Designing a minibinder against the transcriptional regulator CtsR

Target, CtsR from Bacillota: MAQLSDTIERFIKELMEEDAQIELKRNELAQHFGCAPSQINYVLATRFSVDHGYIIESRRGGGGFVRIVRMTHPGGSTLLDALLNRVGTEIDEESANAIIVLLFERKLITKNEAMLMRSAVAKNALALPVSAKNVLRAAVMRNMLSQVFRNLEEDSRHDV

Starting binder, 67 residues: MSKEKKEIMRRLEKLREKLKGSGSPDEDKLEFFLEQLSKLTANSSEELKQMAMKRAKKLIKQVEKAQ

The site on CtsR is mostly helical. It offers a nonpolar patch formed by Phe11, Leu15, Leu29 and Phe33 together with the strand residues Ile22 and Leu24. Thr7, Arg10 and His32 also lie in the site, as do the acidic Glu14, Glu17, Glu18, Asp19, Glu23 and Glu28. The binder meets this surface with its second and third helices and the loop between them.

Nothing here has been assayed: all structures and all effects on binding are a model's predictions. Each mutant is made from, and compared with, the working design, meaning the best design up to that point.

1. Arg55→Asn. In the binder's third helix, Arg55 rests against target Leu15. The binder with this mutation is expected to bind far less avidly than the starting design, which is retained. Asn55 only grazes target Glu14, Leu15 and Glu17, and binder Phe33 loses contact with target Phe11. Asparagine probably lacks both the reach and the positive charge that suit arginine to this acidic neighbourhood.

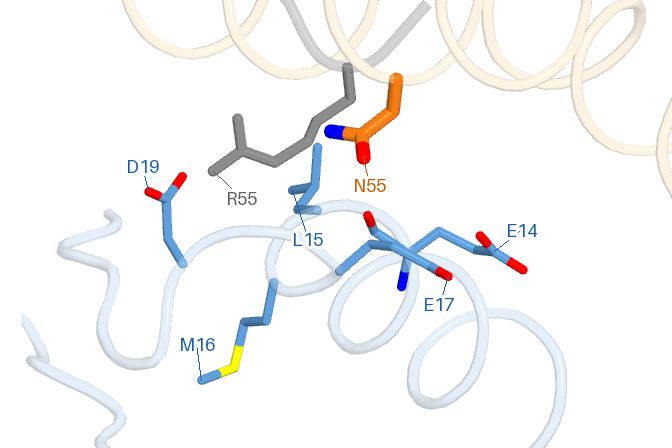
Arg55→Asn near target Glu14, Leu15 and Glu17, with the old side chain in gray, the new one in orange and target residues in blue. Each close-up shows one of several predicted models, with close polar atoms joined by dashes; the text counts only contacts that most of the models share.

2. Lys58→Arg. One turn further along the helix, Lys58 makes only glancing contact with target Glu17. With arginine in place, the target is predicted to be engaged about as well as before, and the working design stands. Arg58 forms salt bridges with target Glu17 and Asp19, while binder Asp28 loses its hydrogen bond to the backbone of target Arg10. Ion pairs at an exposed edge may gain little, since water already solvates the charges well.

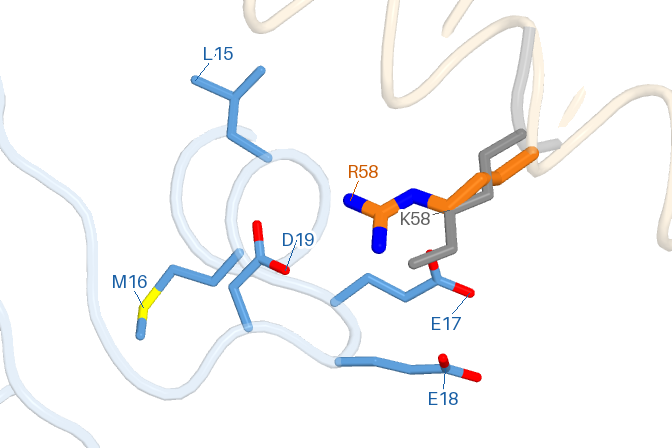
Lys58→Arg beside target Glu17, Glu18 and Asp19.

3. Leu48→Phe. Near the start of the third helix, Leu48 lies against target Phe11 and His32. Predicted binding by this mutant surpasses that of the working design, and Phe48 is carried forward. The ring keeps those contacts and extends to target Glu28 and Leu29. Binder Met51 now reaches target Leu15, although binder Phe33 slips off target Phe11. In this setting, the larger nonpolar side chain seems to fill the space more completely.

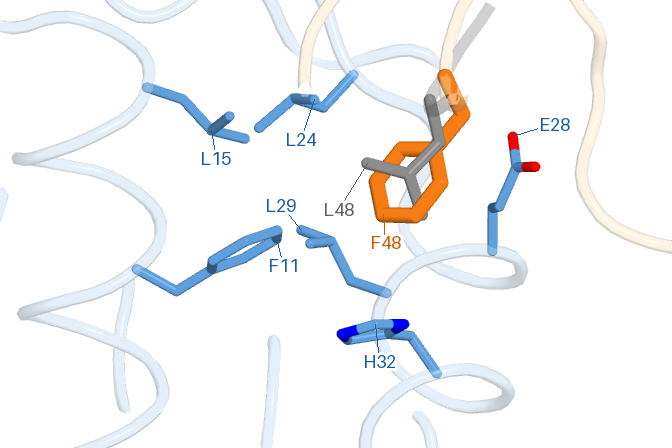
Leu48→Phe among target Phe11, Leu24, Glu28, Leu29 and His32.

4. Arg55→Tyr. In the working design, Arg55 lies along target Glu14, Leu15 and Glu17, forms salt bridges with both glutamates and hydrogen-bonds to the Glu14 backbone. The computed effect of tyrosine is to weaken binding, so arginine stays. Tyr55 covers the same residues and hydrogen-bonds to both glutamates, but it cannot form ion pairs with them. Taken with the asparagine mutant, this suggests that bulk preserves part of what arginine supplies and that charge matters as well.

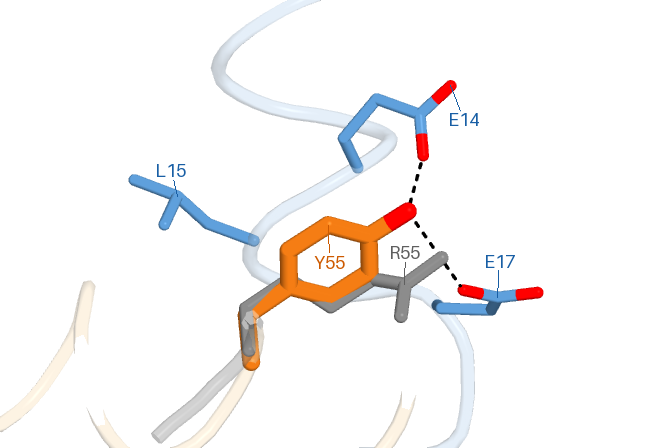
Arg55→Tyr next to target Glu14, Leu15 and Glu17.

5. Gln36→Lys. In the second helix, Gln36 sits against target Phe11 and hydrogen-bonds to target His32. The binder with lysine here should, by prediction, bind far less avidly than the working design, and the mutation is dropped. The model finds no reliable arrangement for the complex, so no new contacts can be described. One possible cause is the cost of burying a charge beside the aromatic ring of target Phe11.

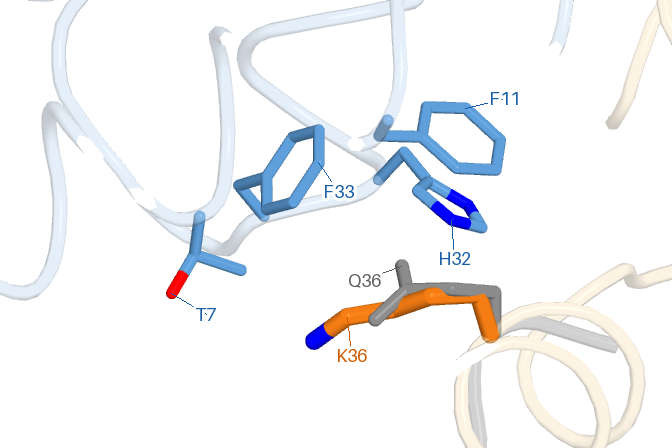
Gln36→Lys near target Thr7, Phe11, His32 and Phe33.

6. Phe48→Tyr. Binder Phe48 contacts target Phe11, Glu28, Leu29 and His32. With tyrosine in its place, the target is predicted to be engaged less well, and phenylalanine is kept. Tyr48 stays against target Glu28 and His32 and gains a hydrogen bond to the histidine, but it loses Phe11 and Leu29. The hydroxyl probably suits this nonpolar recess poorly and draws the ring away from it.

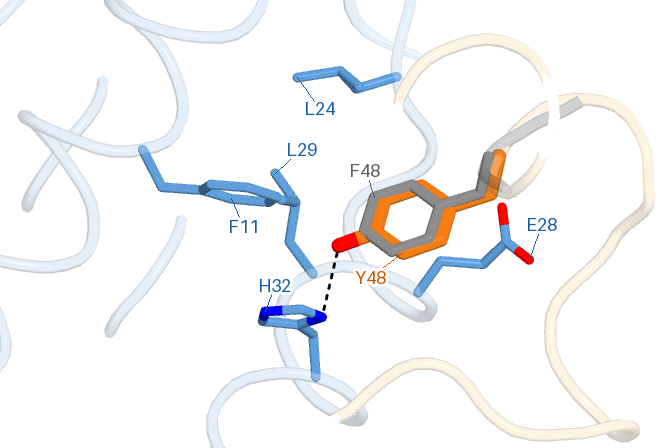
Phe48→Tyr among target Phe11, Leu24, Glu28, Leu29 and His32.

7. Phe33→Trp. In the working design, the binder's Phe33 projects from the second helix onto target Glu14. Modelled binding by the mutant exceeds that of the working design, which now takes on Trp33 alongside Phe48. The indole spreads across target Phe11, Glu14 and Leu15 and hydrogen-bonds to Glu14, while binder Met51 and Arg55 give up their contacts with Leu15. Tryptophan plausibly fits this boundary because it offers a broad face to the nonpolar residues and an NH group to the glutamate.

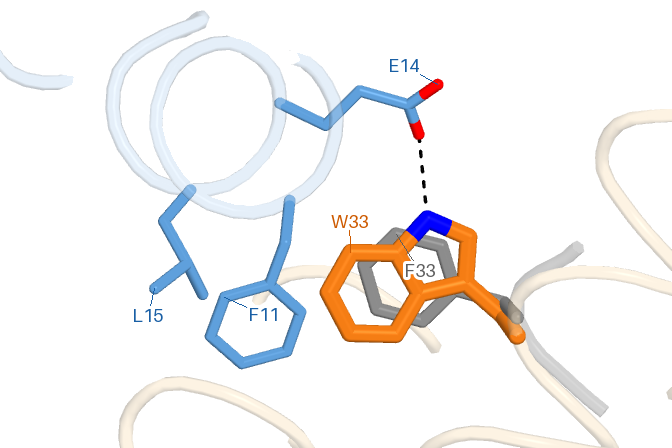
Phe33→Trp against target Phe11, Glu14 and Leu15.

8. Asn43→Tyr. In the loop between the second and third helices, Asn43 just brushes target Glu28. The mutation is predicted to leave binding much as it is, and it is not adopted. Tyr43 comes only lightly into contact with target Glu28 and Gln31. A large ring apparently adds little where it has no surface to settle on.

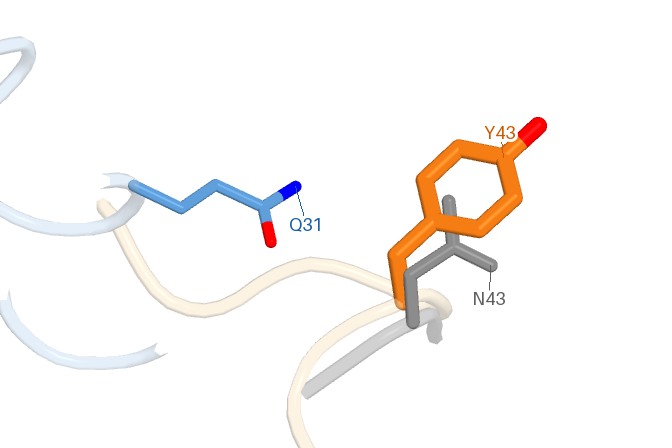
Asn43→Tyr near target Gln31.

9. Lys58→Arg. This mutation is now made with Trp33 and Phe48 present, a background in which Lys58 leans on target Glu18. The mutant is expected to bind about as avidly as the working design, so lysine remains. Arg58 keeps the Glu18 contact, forms a salt bridge with target Asp19 and hydrogen-bonds to the backbone of target Leu15. As in mutant 2, the added polar contacts may do little more than replace those with water.

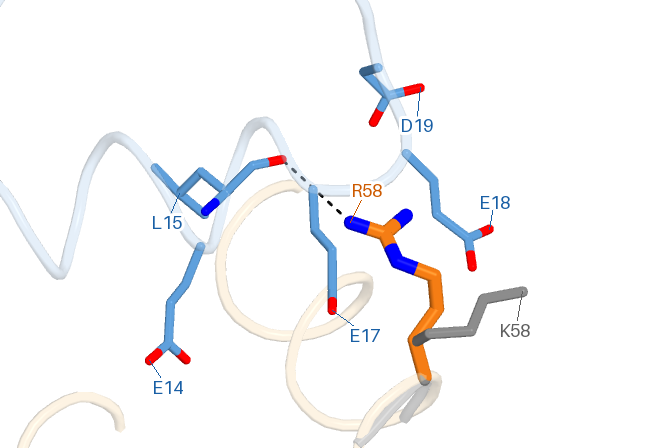
Lys58→Arg near target Leu15, Glu18 and Asp19.

10. Gln36→Met. Binder Gln36 still lies against target Phe11, with its hydrogen bond to target His32. With methionine in place, the target is engaged about equally well in the model, and the working design is unchanged. Met36 loses the hydrogen bond but nestles against target Phe11 and Phe33. The hydrogen bond therefore seems replaceable, provided that an uncharged side chain of similar length occupies the space.

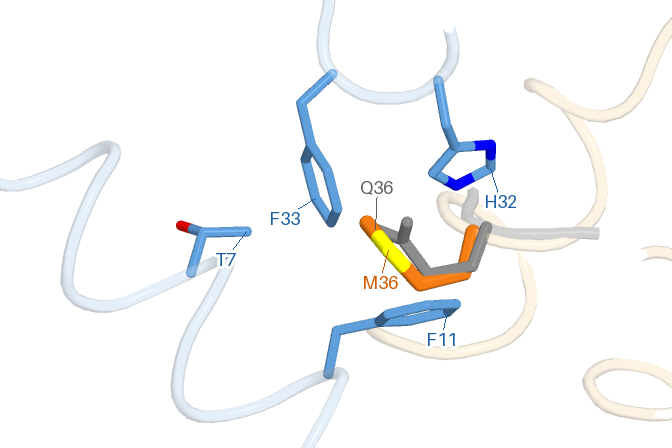
Gln36→Met near target Thr7, Phe11, His32 and Phe33.

11. Gln36→Asp. The same glutamine, between target Phe11 and His32, is exchanged for a shorter, acidic residue. Predicted binding by this mutant trails far behind that of the working design, and Gln36 is retained. Asp36 still touches target Phe11 and hydrogen-bonds to His32, so the contacts alone do not explain the loss. Since lysine and aspartate both fare badly while methionine is tolerated, the likeliest inference is that this position resists a charge of either sign.

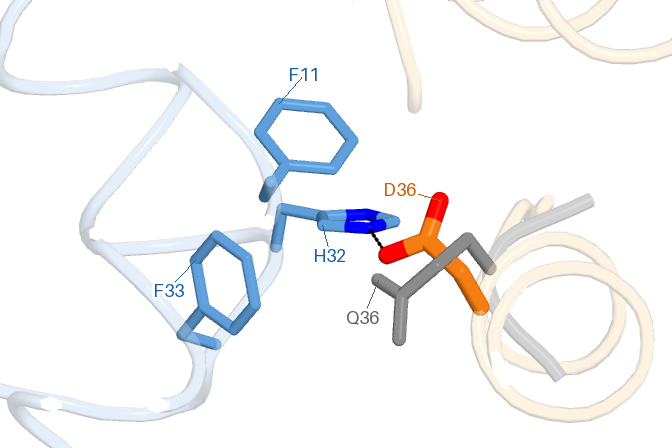
Gln36→Asp near target Phe11, His32 and Phe33.

12. Phe48→Leu. This mutation restores the starting residue at a position where the ring now touches target Phe11, Leu24, Glu28, Leu29 and His32. Its computed effect is to leave binding about the same, and the working design keeps Phe48. Leu48 holds on only to target Phe11 and Glu28, so the contacts do not account for the tie. The advantage of phenylalanine in mutant 3 appears to depend on context, perhaps because Trp33 now also covers the nonpolar patch.

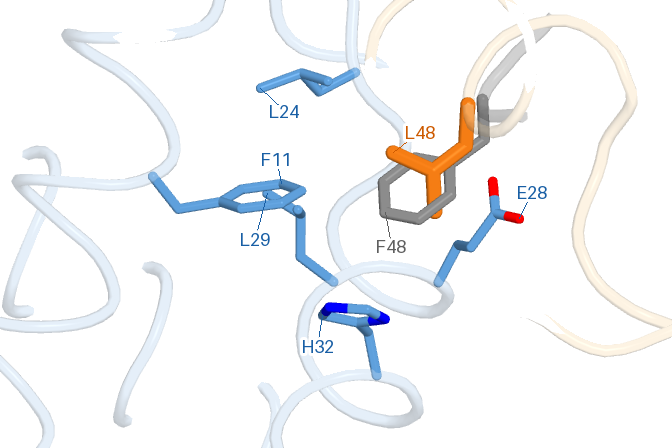
Phe48→Leu among target Phe11, Leu24, Glu28, Leu29 and His32.

13. Lys39→Arg. At the end of the second helix, Lys39 rests on target His32. The binder with arginine here is predicted to bind about as avidly as the working design, which is left as it is. Arg39 keeps that contact and adds a hydrogen bond to the histidine's backbone. Either long, basic side chain seems able to cover this edge of the site.

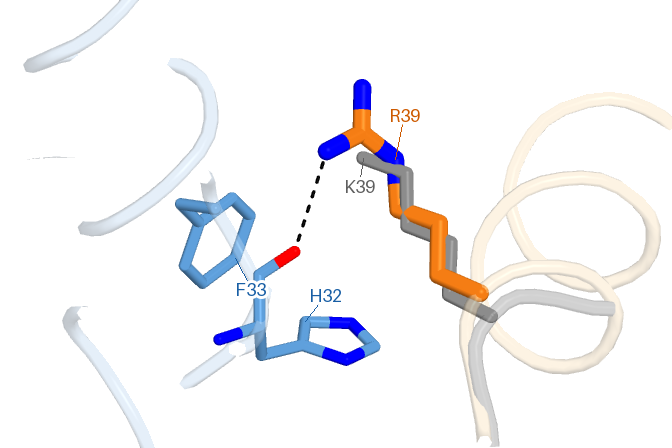
Lys39→Arg beside target His32 and Phe33.

14. Glu17→Asn. The binder's own Glu17 is in the first helix and has no lasting contact with the target. With asparagine in place, modelled engagement is about as good as before, and the mutation is set aside. Asn17 makes no lasting contact either, though binder Met51 loses touch with target Ile22. The position is probably too remote for its charge to matter much.

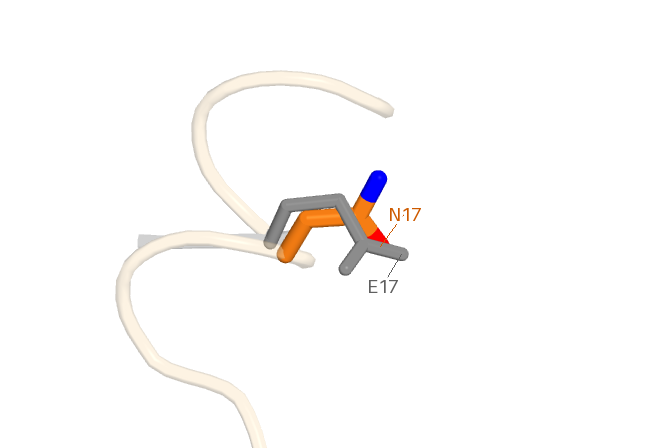
Glu17→Asn in the binder, with no target residue close enough to be drawn.

15. Asp28→Glu. In the second helix, binder Asp28 forms a salt bridge with target Arg10. Predicted binding by the mutant resembles that of the working design, so aspartate stays. The new glutamate makes the same salt bridge. The flexible arginine can presumably meet a carboxylate on either length of side chain.

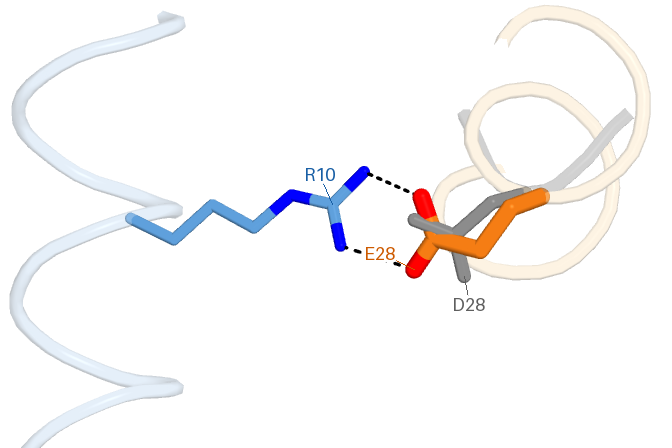
Asp28→Glu opposite target Arg10.

16. Lys54→Asp. In the third helix, Lys54 pairs with target Asp19. Reversing its charge is expected to leave binding essentially as it is, and the change is not carried forward. Asp54 has no persistent partner on the target, while binder Met51 and Arg55 regain contact with target Leu15 and binder Phe48 loses target Leu29. The salt bridge to the target's loop appears dispensable, though these shifts could mask a small cost.

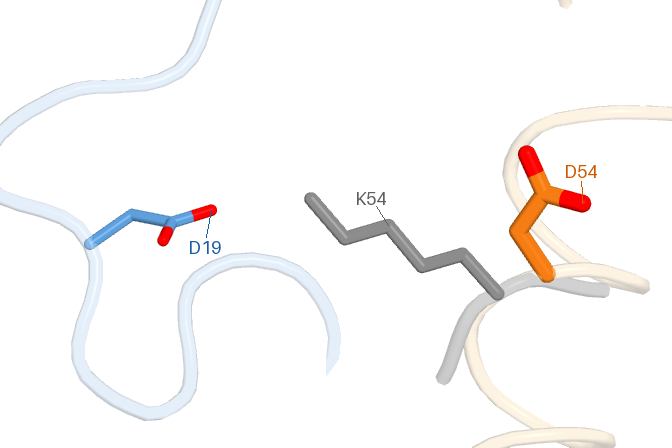
Lys54→Asp near target Asp19.

17. Lys29→Asp. Binder Lys29, in the second helix, makes only faint contact with target Arg10 and Glu14. The mutant should bind about as avidly as the working design in the model, and lysine is kept. Asp29 forms a salt bridge with target Arg10 but also brings its negative charge close to target Glu14. The attraction and repulsion may roughly cancel.

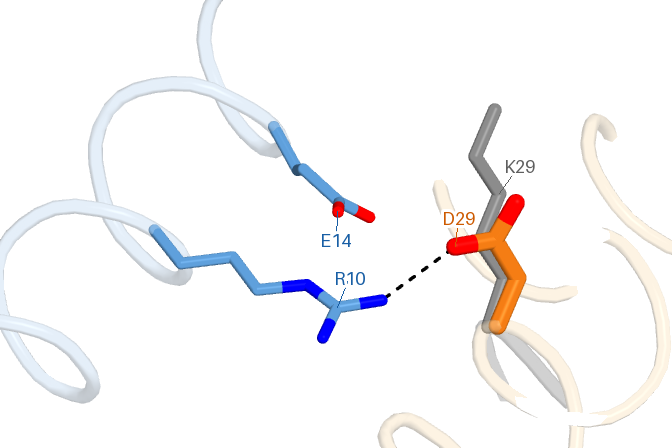
Lys29→Asp near target Arg10 and Glu14.

18. Ser44→Asn. In the binder's connecting loop, Ser44 skims target Glu28. With asparagine in place, the target is predicted to be engaged about as well as by the working design, which again stands. Asn44 is likewise only just in contact with that glutamate, and binder Phe48 loses target Leu29. Neither small polar residue seems close enough to contribute much.

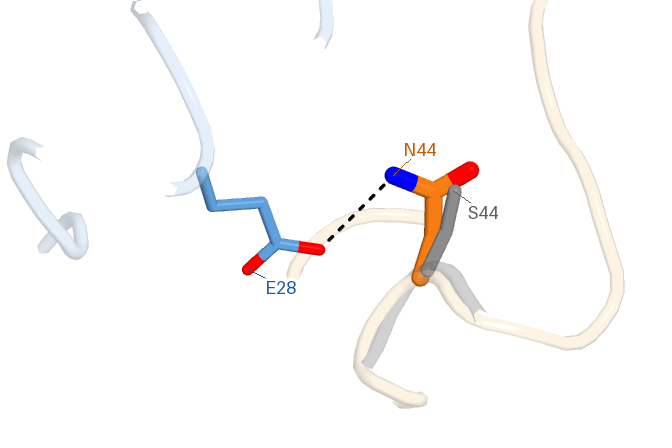
Ser44→Asn near target Glu28.

The best design overall carries Phe33→Trp + Leu48→Phe. It is predicted to bind far better than the starting binder, and its interface is modelled with confidence.

Final binder: MSKEKKEIMRRLEKLREKLKGSGSPDEDKLEFWLEQLSKLTANSSEEFKQMAMKRAKKLIKQVEKAQ

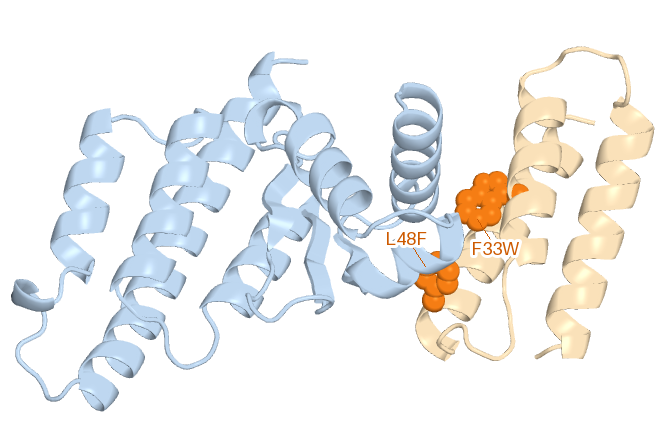
The final complex, with the target in pale blue, the binder in pale orange and the side chains that differ from the start as orange spheres.

The predictions favor a binder that covers the nonpolar patch around target Phe11 and matches the polar groups at its border. At binder position 33 they favor tryptophan, which spans target Phe11 and Leu15 and hydrogen-bonds to Glu14. Position 48 suits a nonpolar side chain: phenylalanine reaches furthest, to target Leu24 and Leu29, although leucine does about as well once Trp33 is present. Position 36 calls for a fairly long, uncharged residue, either glutamine or methionine. Position 55 is best served by arginine, which pairs with target Glu14 and Glu17.

Other binder residues complete the modelled interface, but their preferences are untested. Phe32 lies on target Thr7, Arg10 and Phe11, Met51 lies on target Ile22 and Leu24, and Ser45 hydrogen-bonds to target Glu28. Binder positions 28, 29, 39, 43, 44, 54 and 58 tolerate the mutations tried, and added salt bridges among them bring no clear predicted gain. The changes the predictions argue against are a charge at binder position 36, tyrosine at 48, and a neutral replacement for Arg55, especially a short one.